Q: What surface does this minibinder cover?

A: A largely hydrophobic sheet face and the neighbouring helix on the RCK C-terminal domain of AmhM, an ammonium/H(+) antiporter subunit from Alkalihalophilus pseudofirmus. All structures and binding effects here are computed, not measured.

Q: The target sequence is: IDRIKLIRKQVVVEWIDITKHSPIISKSIAQIEKMKPKGISIVGVFKNDEMMVDPEPTLVLEKGDTLMAVGKRDAIQKFEELCAC

The 94-residue starting binder, our first incumbent, is: HPSRFRLKVKIVGGEVVLSPKLRKLLIIIMAEIYKFLKEDADFLGTDKDNVTMEPIMVVFDMVLDDLTGGNKHIIDSIIEQLKDVLLSVLEKYQ

Here is the predicted structure of the unmutated complex.
Amino acid sequence: IDRIKLIRKQVVVEWIDITKHSPIISKSIAQIEKMKPKGISIVGVFKNDEMMVDPEPTLVLEKGDTLMAVGKRDAIQKFEELCAC
Amino acid sequence: HPSRFRLKVKIVGGEVVLSPKLRKLLIIIMAEIYKFLKEDADFLGTDKDNVTMEPIMVVFDMVLDDLTGGNKHIIDSIIEQLKDVLLSVLEKYQ
């Protein structure tokens, strides 16, 4: 029980909306990979209601895109702060 | 607060059908869960050389609960369909 509780706290999946003021607008996945904290993986990008799984490093982020990330809770929080205006 | 994506699954004859894109996404998520558990095995109280299906599936169930809005039938079907695939992947990397 304690191990299951710890496991559930460690890894999360989050959706990160890219707003018009986000500093990652016009950056590629490759550029974002250089900026993100350790302990987080970008597994998908939602564009125009379509999911792009395991996106290409050259994919450029635009206003209205949504990132799907998996990782440690603290790493995702740091990344969300980086992605916000 | 982040927005949430709901899984769009097709039900054919009472069975959940996973698109190839959705199947790939779910397998990637399970692989990332495995990697995190292996890297933090000592903290999680597991042997890093023997990370098993159980802790992976516990975390994966939680992710599916979020993605399906708590739809147990869809969750159970997805887990059943992907369980053997994950076992094959784990055996290859152990």
């Amino acid at each position: 029980i304690d191990r299951i509780k710890l496991i559930r706290k460690q890894v999360v999946v989050e959706w990160i909306d890219i707003t018009k003021h986000s500093p990652i607008i016009s950056k590629s996945i490759a550029q974002i990979e250089k900026m993100k904290p350790k302990g987080i993986s970008i597994v998908g990008v939602f564009k125009n209601d379509e999911m792009m799984v395991d996106p290409e490093p050259t994919l450029v982020l635009e206003k209205g895109d949504t990132l799907m990330a998996v990782g440690k809770r603290d790493a995702i929080q740091k990344f969300e702060e980086l992605c916000a205006c | 607060h982040p927005s949430r994506f709901r899984l769009k699954v097709k039900i054919v004859g009472g069975e959940v059908v996973l698109s190839p894109k959705l199947r790939k996404l779910l397998i990637i998520i399970m692989a990332e869960i495995y990697k995190f558990l292996k890297e933090d095995a000592d903290f999680l109280g597991t042997d890093k050389d023997n990370v098993t299906m159980e802790p992976i599936m516990v975390v994966f169930d939680m992710v599916l609960d979020d993605l399906t809005g708590g739809n147990k039938h869809i969750i159970d079907s997805i887990i059943e369909q992907l369980k053997d695939v994950l076992l094959s992947v784990l055996e290859k990397y152990q």

Take Ile33Leu+Asp40Lys+Val58Leu. Binder Ile33 grazes target Val11, Asp40 forms a salt bridge with target Lys72, and Val58 touches target Ile4. Is the mutant an upgrade or a downgrade?

A: A predicted downgrade. Leu33 meets target Val11 and Leu58 keeps its partner, but Lys40 lies against target Ile7 and the binder shifts. Losing the salt bridge may contribute, though that change is not isolated.

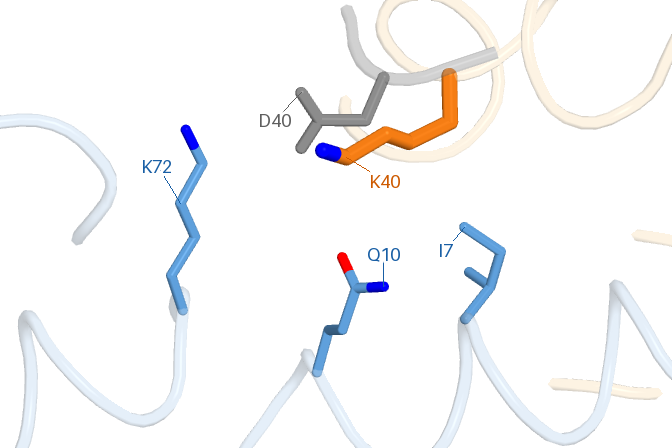
Asp40Lys near target Ile7, Gln10 and Lys72, with the old side chain gray, the new orange and target residues blue. These views use one predicted model apiece and draw its polar contacts as dashes; the description keeps to bonds found in a majority of the models.

Q: In the binder's opening loop, Pro2 has no steady partner and Ser3 brushes target Trp15. Is binding gained or reduced with Pro2Lys+Ser3Phe?

A: Neither; predicted binding is about unchanged, so the incumbent stays. Lys2 pairs with target Glu14 and Glu80, and Phe3 rests on target Trp15. Exposed contacts from a flexible end may be worth little.

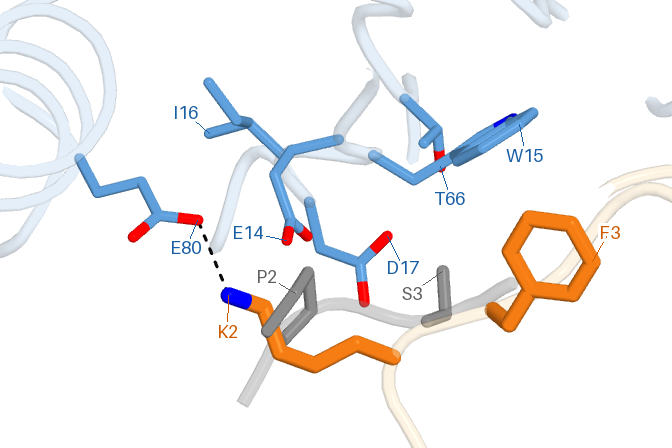
Pro2Lys+Ser3Phe near target Glu14, Trp15 and Glu80.

Q: Does binding rise after Lys21Val+Asp40Arg+Met62Val? Binder Lys21 hydrogen-bonds to target Met51's backbone and touches target Val53, Asp40 pairs with target Lys72, and Met62 meets target Arg8.

A: No, it stays flat in the prediction. Val21 touches target Met51, Arg40 target Ile7, and Val62 target Arg8 and Lys9. The binder again shifts and loses the salt bridge, which therefore seems dispensable.

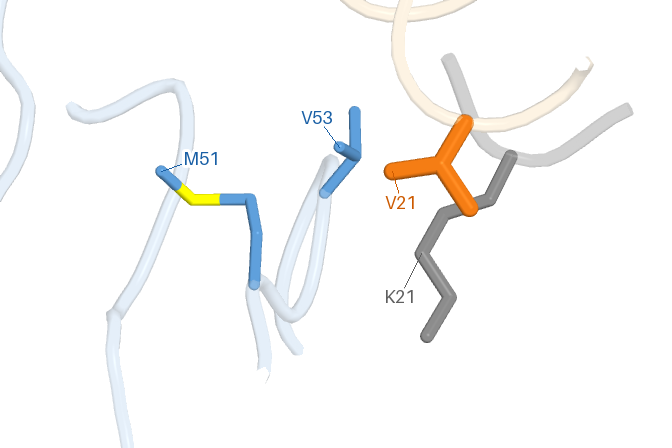
Lys21Val beside target Met51 and Val53.

Q: Binder Leu25 covers target Val43, Val53 and Met68; Phe36 sits among target Val11, Gly39, Val70 and Gly71; Leu44 touches target Ile7. Is Leu25Phe+Phe36Tyr+Leu44Phe an improvement or a regression?

A: Neither; it is modelled on par with the incumbent. Phe25 adds target Met51, Tyr36 hydrogen-bonds to target Ser41 and the Ile40 backbone, and Phe44 moves to target Gln10. The new bonds may only repay the cost of taking a hydroxyl out of water.

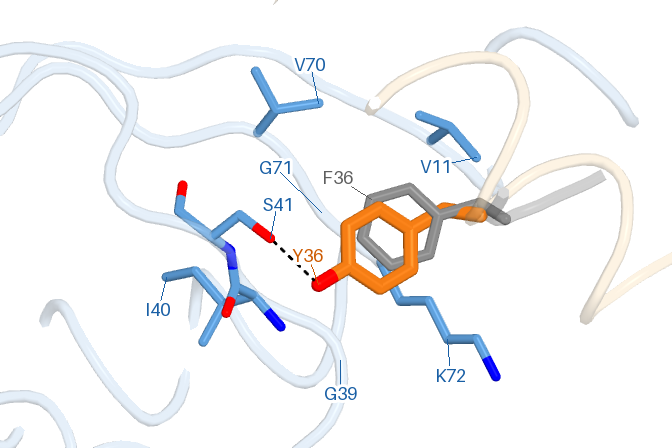
Phe36Tyr among target Val11, Gly39, Ile40, Ser41 and Val70.

Q: Binder Glu32 hydrogen-bonds to target Ser41 and touches target Val70, Ile33 grazes target Val11, and Met62 meets target Arg8. Is Glu32Tyr+Ile33Leu+Met62Gln an upgrade or a downgrade?

A: A computed downgrade. Tyr32 bonds to target Gly39's backbone instead, while Leu33 and Gln62 keep the same neighbours. Ile33Leu now appears in two losing mutants, but the contacts identify no culprit.

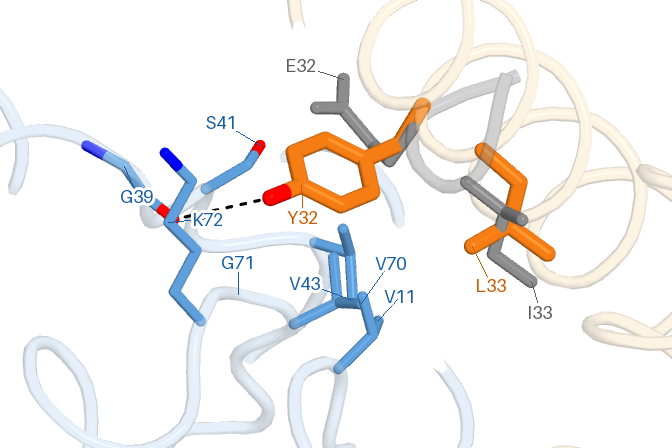
Glu32Tyr+Ile33Leu near target Val11, Gly39, Ser41 and Val70.

Q: Is binding gained or reduced with Phe5Ala+Leu25Ser+Ile33Tyr? Binder Phe5 lies against target Trp15 and Phe46, Leu25 covers target Val43, Val53 and Met68, and Ile33 skims target Val11.

A: Sharply reduced, by prediction, and the binder cannot be placed reliably. Shrinking two hydrophobic side chains while enlarging another residue may spoil the fit.

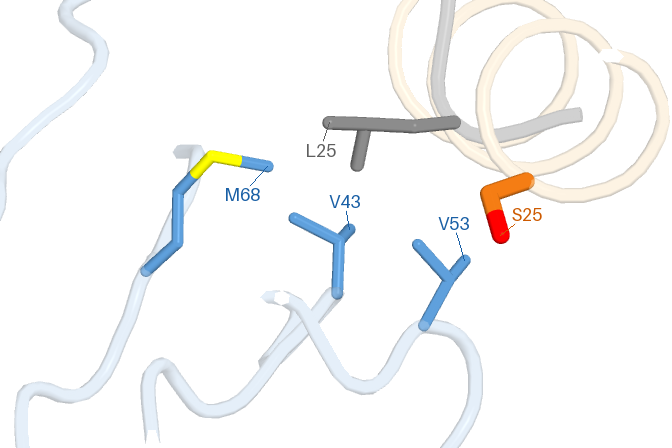
Leu25Ser with target Val43, Val53 and Met68.

Q: Does binding rise after Leu25Gln+Ile29Tyr+Phe36Ser? Binder Leu25 covers that same patch, Ile29 just reaches target Val43 and Met68, and Phe36 lies by target Val11 and Val70.

A: No, it is predicted to fall steeply, leaving no trustworthy arrangement to inspect. Removing the ring at 36 or crowding position 29 could be responsible, but the substitutions cannot be separated.

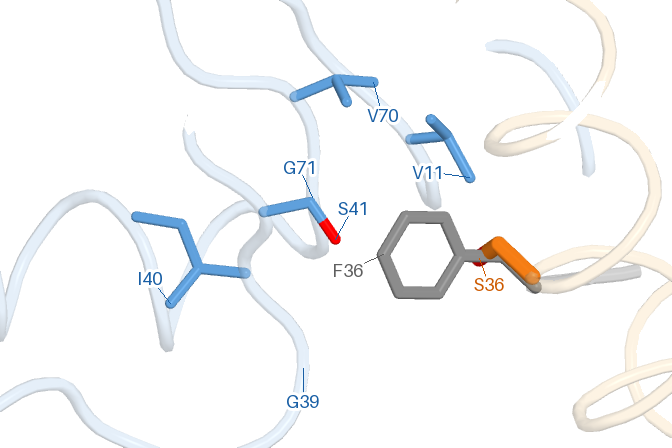
Phe36Ser, laid onto the incumbent's pose, near target Val11, Gly39, Val70 and Gly71.

Q: Binder Ser3 brushes target Trp15, Val58 touches target Ile4, and Asp65 has no stable contact. Is Ser3Phe+Val58Asp+Asp65Glu an improvement or a regression?

A: Neither; expected binding is on par. Phe3 and Glu65 find no lasting partner, while Asp58 forms a salt bridge with target Arg8, perhaps offsetting the lost hydrophobic contact.

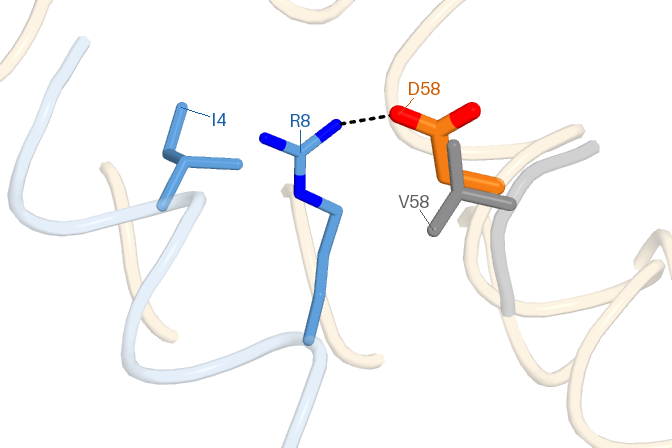
Val58Asp with target Ile4 and Arg8.

Q: Binder Glu32 bonds to target Ser41, Phe43 grazes target Gln10, and Leu67 rests on target Trp15 and Met68. Is Glu32Met+Phe43Pro+Leu67Lys an upgrade or a downgrade?

A: A large predicted downgrade, with no dependable binding geometry. Proline may disrupt the binder's first helix, and lysine would bring charge onto a hydrophobic patch.

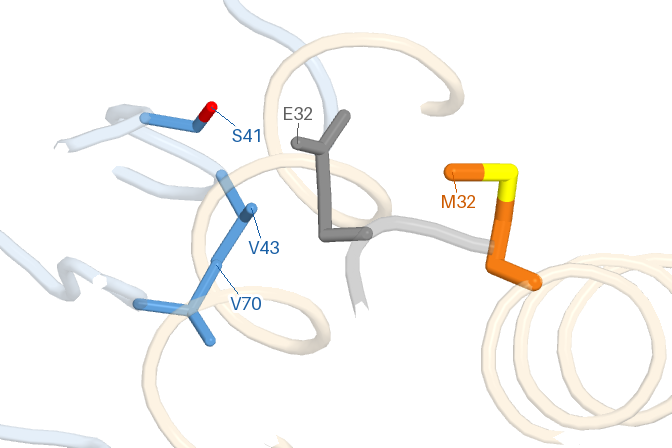
Glu32Met, laid onto the incumbent's pose, near target Ser41, Val43 and Val70.

Q: Is binding gained or reduced with Phe36Gln+Asp40Glu+Asp66Val? Binder Phe36 lies by target Val11 and Val70, Asp40 pairs with target Lys72, and Asp66 skims target Val13 and Trp15.

A: Neither; computed binding holds level, and the start remains the incumbent. In a shifted pose, Gln36 hydrogen-bonds to target Gly39's backbone, Glu40 keeps the salt bridge, and Val66 settles against target Val13 and Trp15. These may compensate for the missing ring.

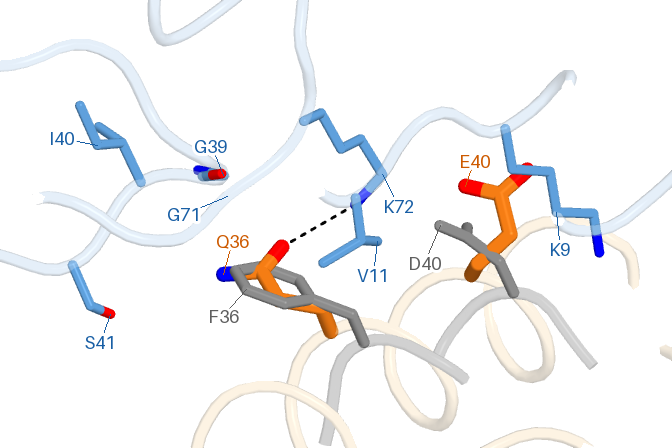
Phe36Gln+Asp40Glu near target Val11, Gly39 and Lys72.

Q: Binder Phe5 contacts target Trp15 and Phe46, and Phe43 grazes target Gln10. Is Phe5Tyr+Phe43Asp an improvement or a regression?

A: Neither; it is predicted to match the incumbent. Tyr5 keeps both aromatic partners and Asp43 only brushes target Lys72, so little seems to change.

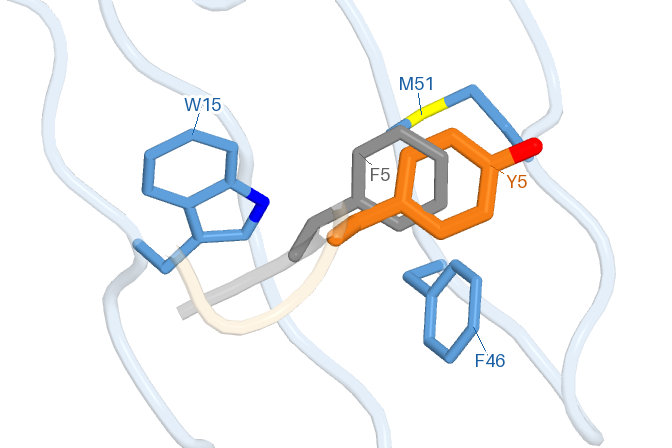
Phe5Tyr beside target Trp15, Phe46 and Met51.

Q: Is Phe5Glu+Leu25Gln+Asp66Lys an upgrade or a downgrade? Binder Phe5 has those aromatic partners, Leu25 covers target Val43, Val53 and Met68, and Asp66 skims target Val13 and Trp15.

A: A predicted upgrade, and the new incumbent. Lys66 lies along target Val13 and Trp15 and pairs with target Glu14. Gln25 hydrogen-bonds to target Met51's backbone, Glu5 has no steady contact, and the binder shifts. The new polar pairings may outweigh the lost ring. Leu25Gln also appears in an earlier steep loss, so the accompanying substitutions evidently matter.

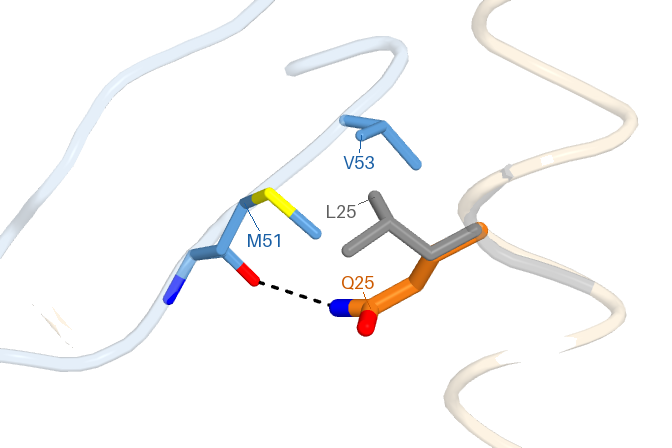
Leu25Gln near target Met51 and Val53, with the old binder laid onto the new pose.

Q: Now binder Glu32 touches target Val43 close to target Asp54, Asp40 grazes target Gly39, and Pro55 meets target Ile4 and Ile7. Does binding rise after Glu32Lys+Asp40Asn+Pro55Tyr?

A: Yes, modelled binding rises, and this becomes the incumbent. Lys32 hydrogen-bonds to the backbones of target Ile42 and Val53, Asn40 stays peripheral, and Tyr55 adds target Arg3, which also bonds to the binder's backbone at Leu44 and Gly45. Relieving repulsion from target Asp54 plausibly helps, as may the closer hold on the target helix.

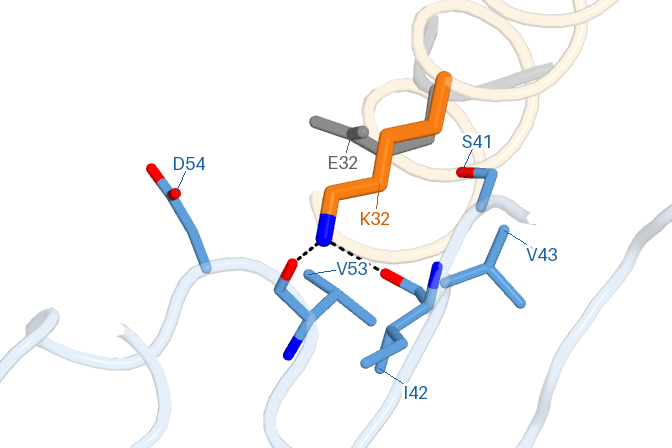
Glu32Lys among target Ile42, Val43, Val53 and Asp54.

Q: Binder Ile28 touches target Val53, Lys32 makes those backbone bonds, and Met62 now meets target Val11. Is Ile28Tyr+Lys32Trp+Met62Tyr an improvement or a regression?

A: A predicted regression. Tyr28 makes only glancing contact, Trp32 lies on target Val43 and Asp54 without the hydrogen bonds, and Tyr62 moves to target Val12 and Val13. Bulk seems a poor replacement for lysine's charged tip.

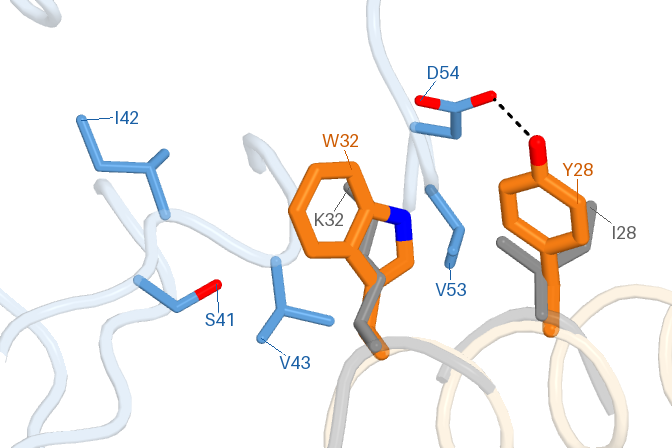
Ile28Tyr+Lys32Trp near target Ile42, Val43, Val53 and Asp54.

Q: Binder Arg6 touches target Trp15 and Phe46 and bonds to target Thr66; Phe43 meets target Gln10, Val11 and Lys72; Val58 meets target Ile4 and Arg8. Is Arg6Trp+Phe43Trp+Val58Trp an upgrade or a downgrade?

A: A downgrade in the prediction. Trp6 retains only target Phe46, while Trp43 and Trp58 reach no new partners. Lost loop contacts or crowding could explain it.

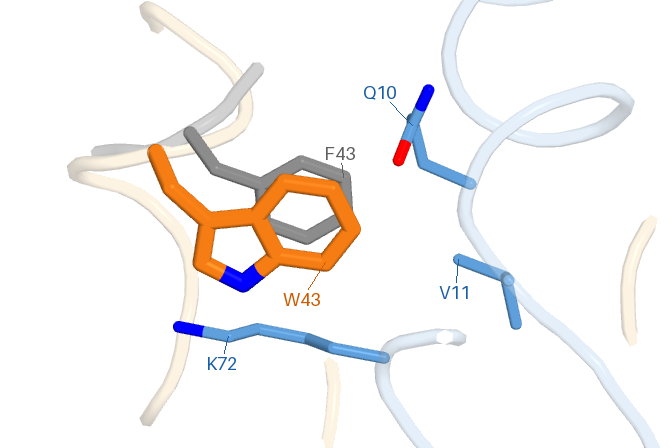
Phe43Trp beside target Gln10, Val11 and Lys72.

Q: Is binding gained or reduced with Leu44Val+Tyr55His+Met62Ala? Binder Leu44 bonds to target Arg3 and touches target Leu6 and Ile7, Tyr55 covers target Arg3, Ile4 and Ile7, and Met62 meets target Val11.

A: Reduced, as modelled. Val44 keeps only target Ile7, His55 loses target Arg3, and Ala62 scarcely reaches target Val13. The smaller side chains probably leave this surface less well covered.

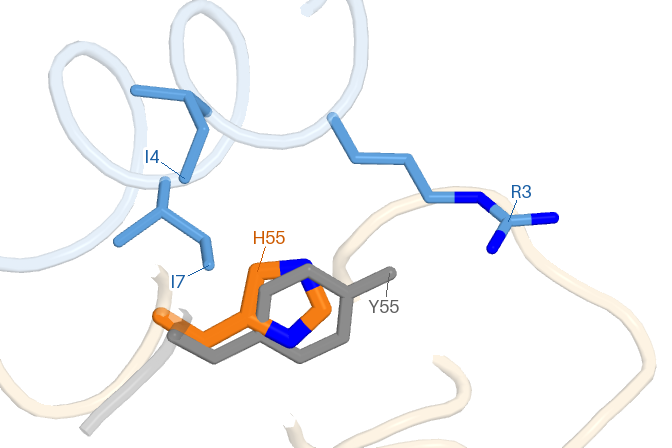
Tyr55His with target Arg3, Ile4 and Ile7.

Q: Binder Glu5 and Leu86 sit in loops without steady target contacts. Does binding rise after Glu5Phe+Leu86Pro?

A: Yes, it is predicted to rise, and both substitutions are kept. The restored Phe5 nestles among target Trp15, Phe46, Asp49 and Met51, while binder Arg6 gives up contacts there. Pro86 has no target partner, so the ring is the likelier cause, though an effect of proline on its loop remains possible.

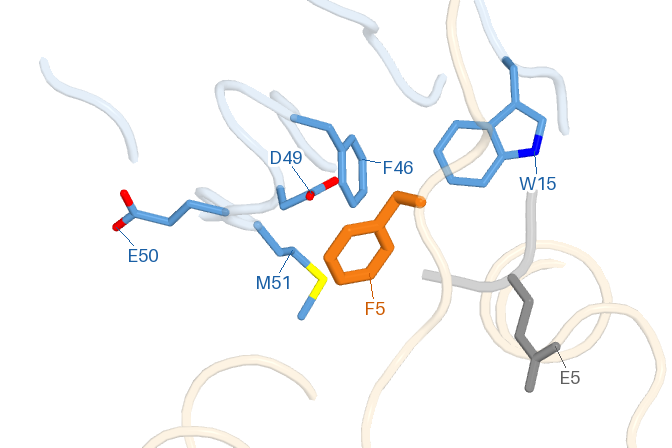
Glu5Phe near target Trp15, Phe46, Asp49 and Met51, with the old binder laid onto the new pose.

Q: Which design is best overall?

A: This incumbent, predicted to bind far better than the start. It carries Leu25Gln+Glu32Lys+Asp40Asn+Pro55Tyr+Asp66Lys+Leu86Pro and reads: HPSRFRLKVKIVGGEVVLSPKLRKQLIIIMAKIYKFLKENADFLGTDKDNVTMEYIMVVFDMVLDKLTGGNKHIIDSIIEQLKDVPLSVLEKYQ

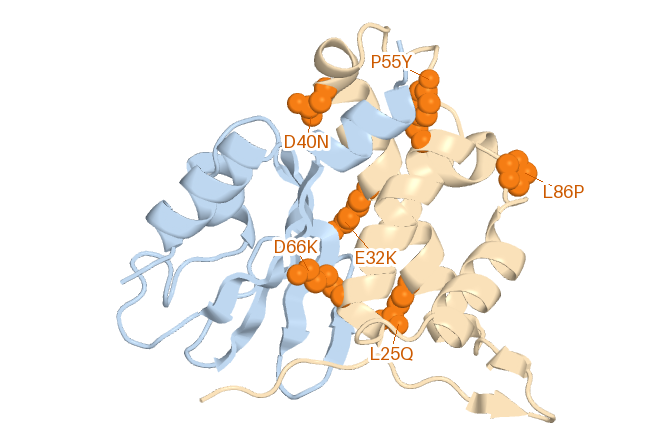
The final complex, target pale blue and binder pale orange, with side chains that differ from the start as orange spheres.

Q: What does this target want from a binder?

A: The predictions favor hydrophobic coverage bordered by well-matched polar groups, though the substitutions come in sets, so individual roles are inferred. On the binder, that means an aromatic ring at 5 against target Trp15 and Phe46, Phe36 by target Val11 and Val70, and nonpolar Val59, Met62, Val63 and Leu67 along the sheet. Binder Leu44, Tyr55 and Val58 cover the target helix.

At the borders, they favor binder Gln25 and Lys32 bonding to the target's backbone, and Lys66 pairing with target Glu14. A salt bridge from binder position 40 appears optional. They lean against an acid or a large ring at binder position 32, smaller side chains at 44, 55 and 62 together, charge at 67, proline within the first helix, and bulk that reaches no new partner.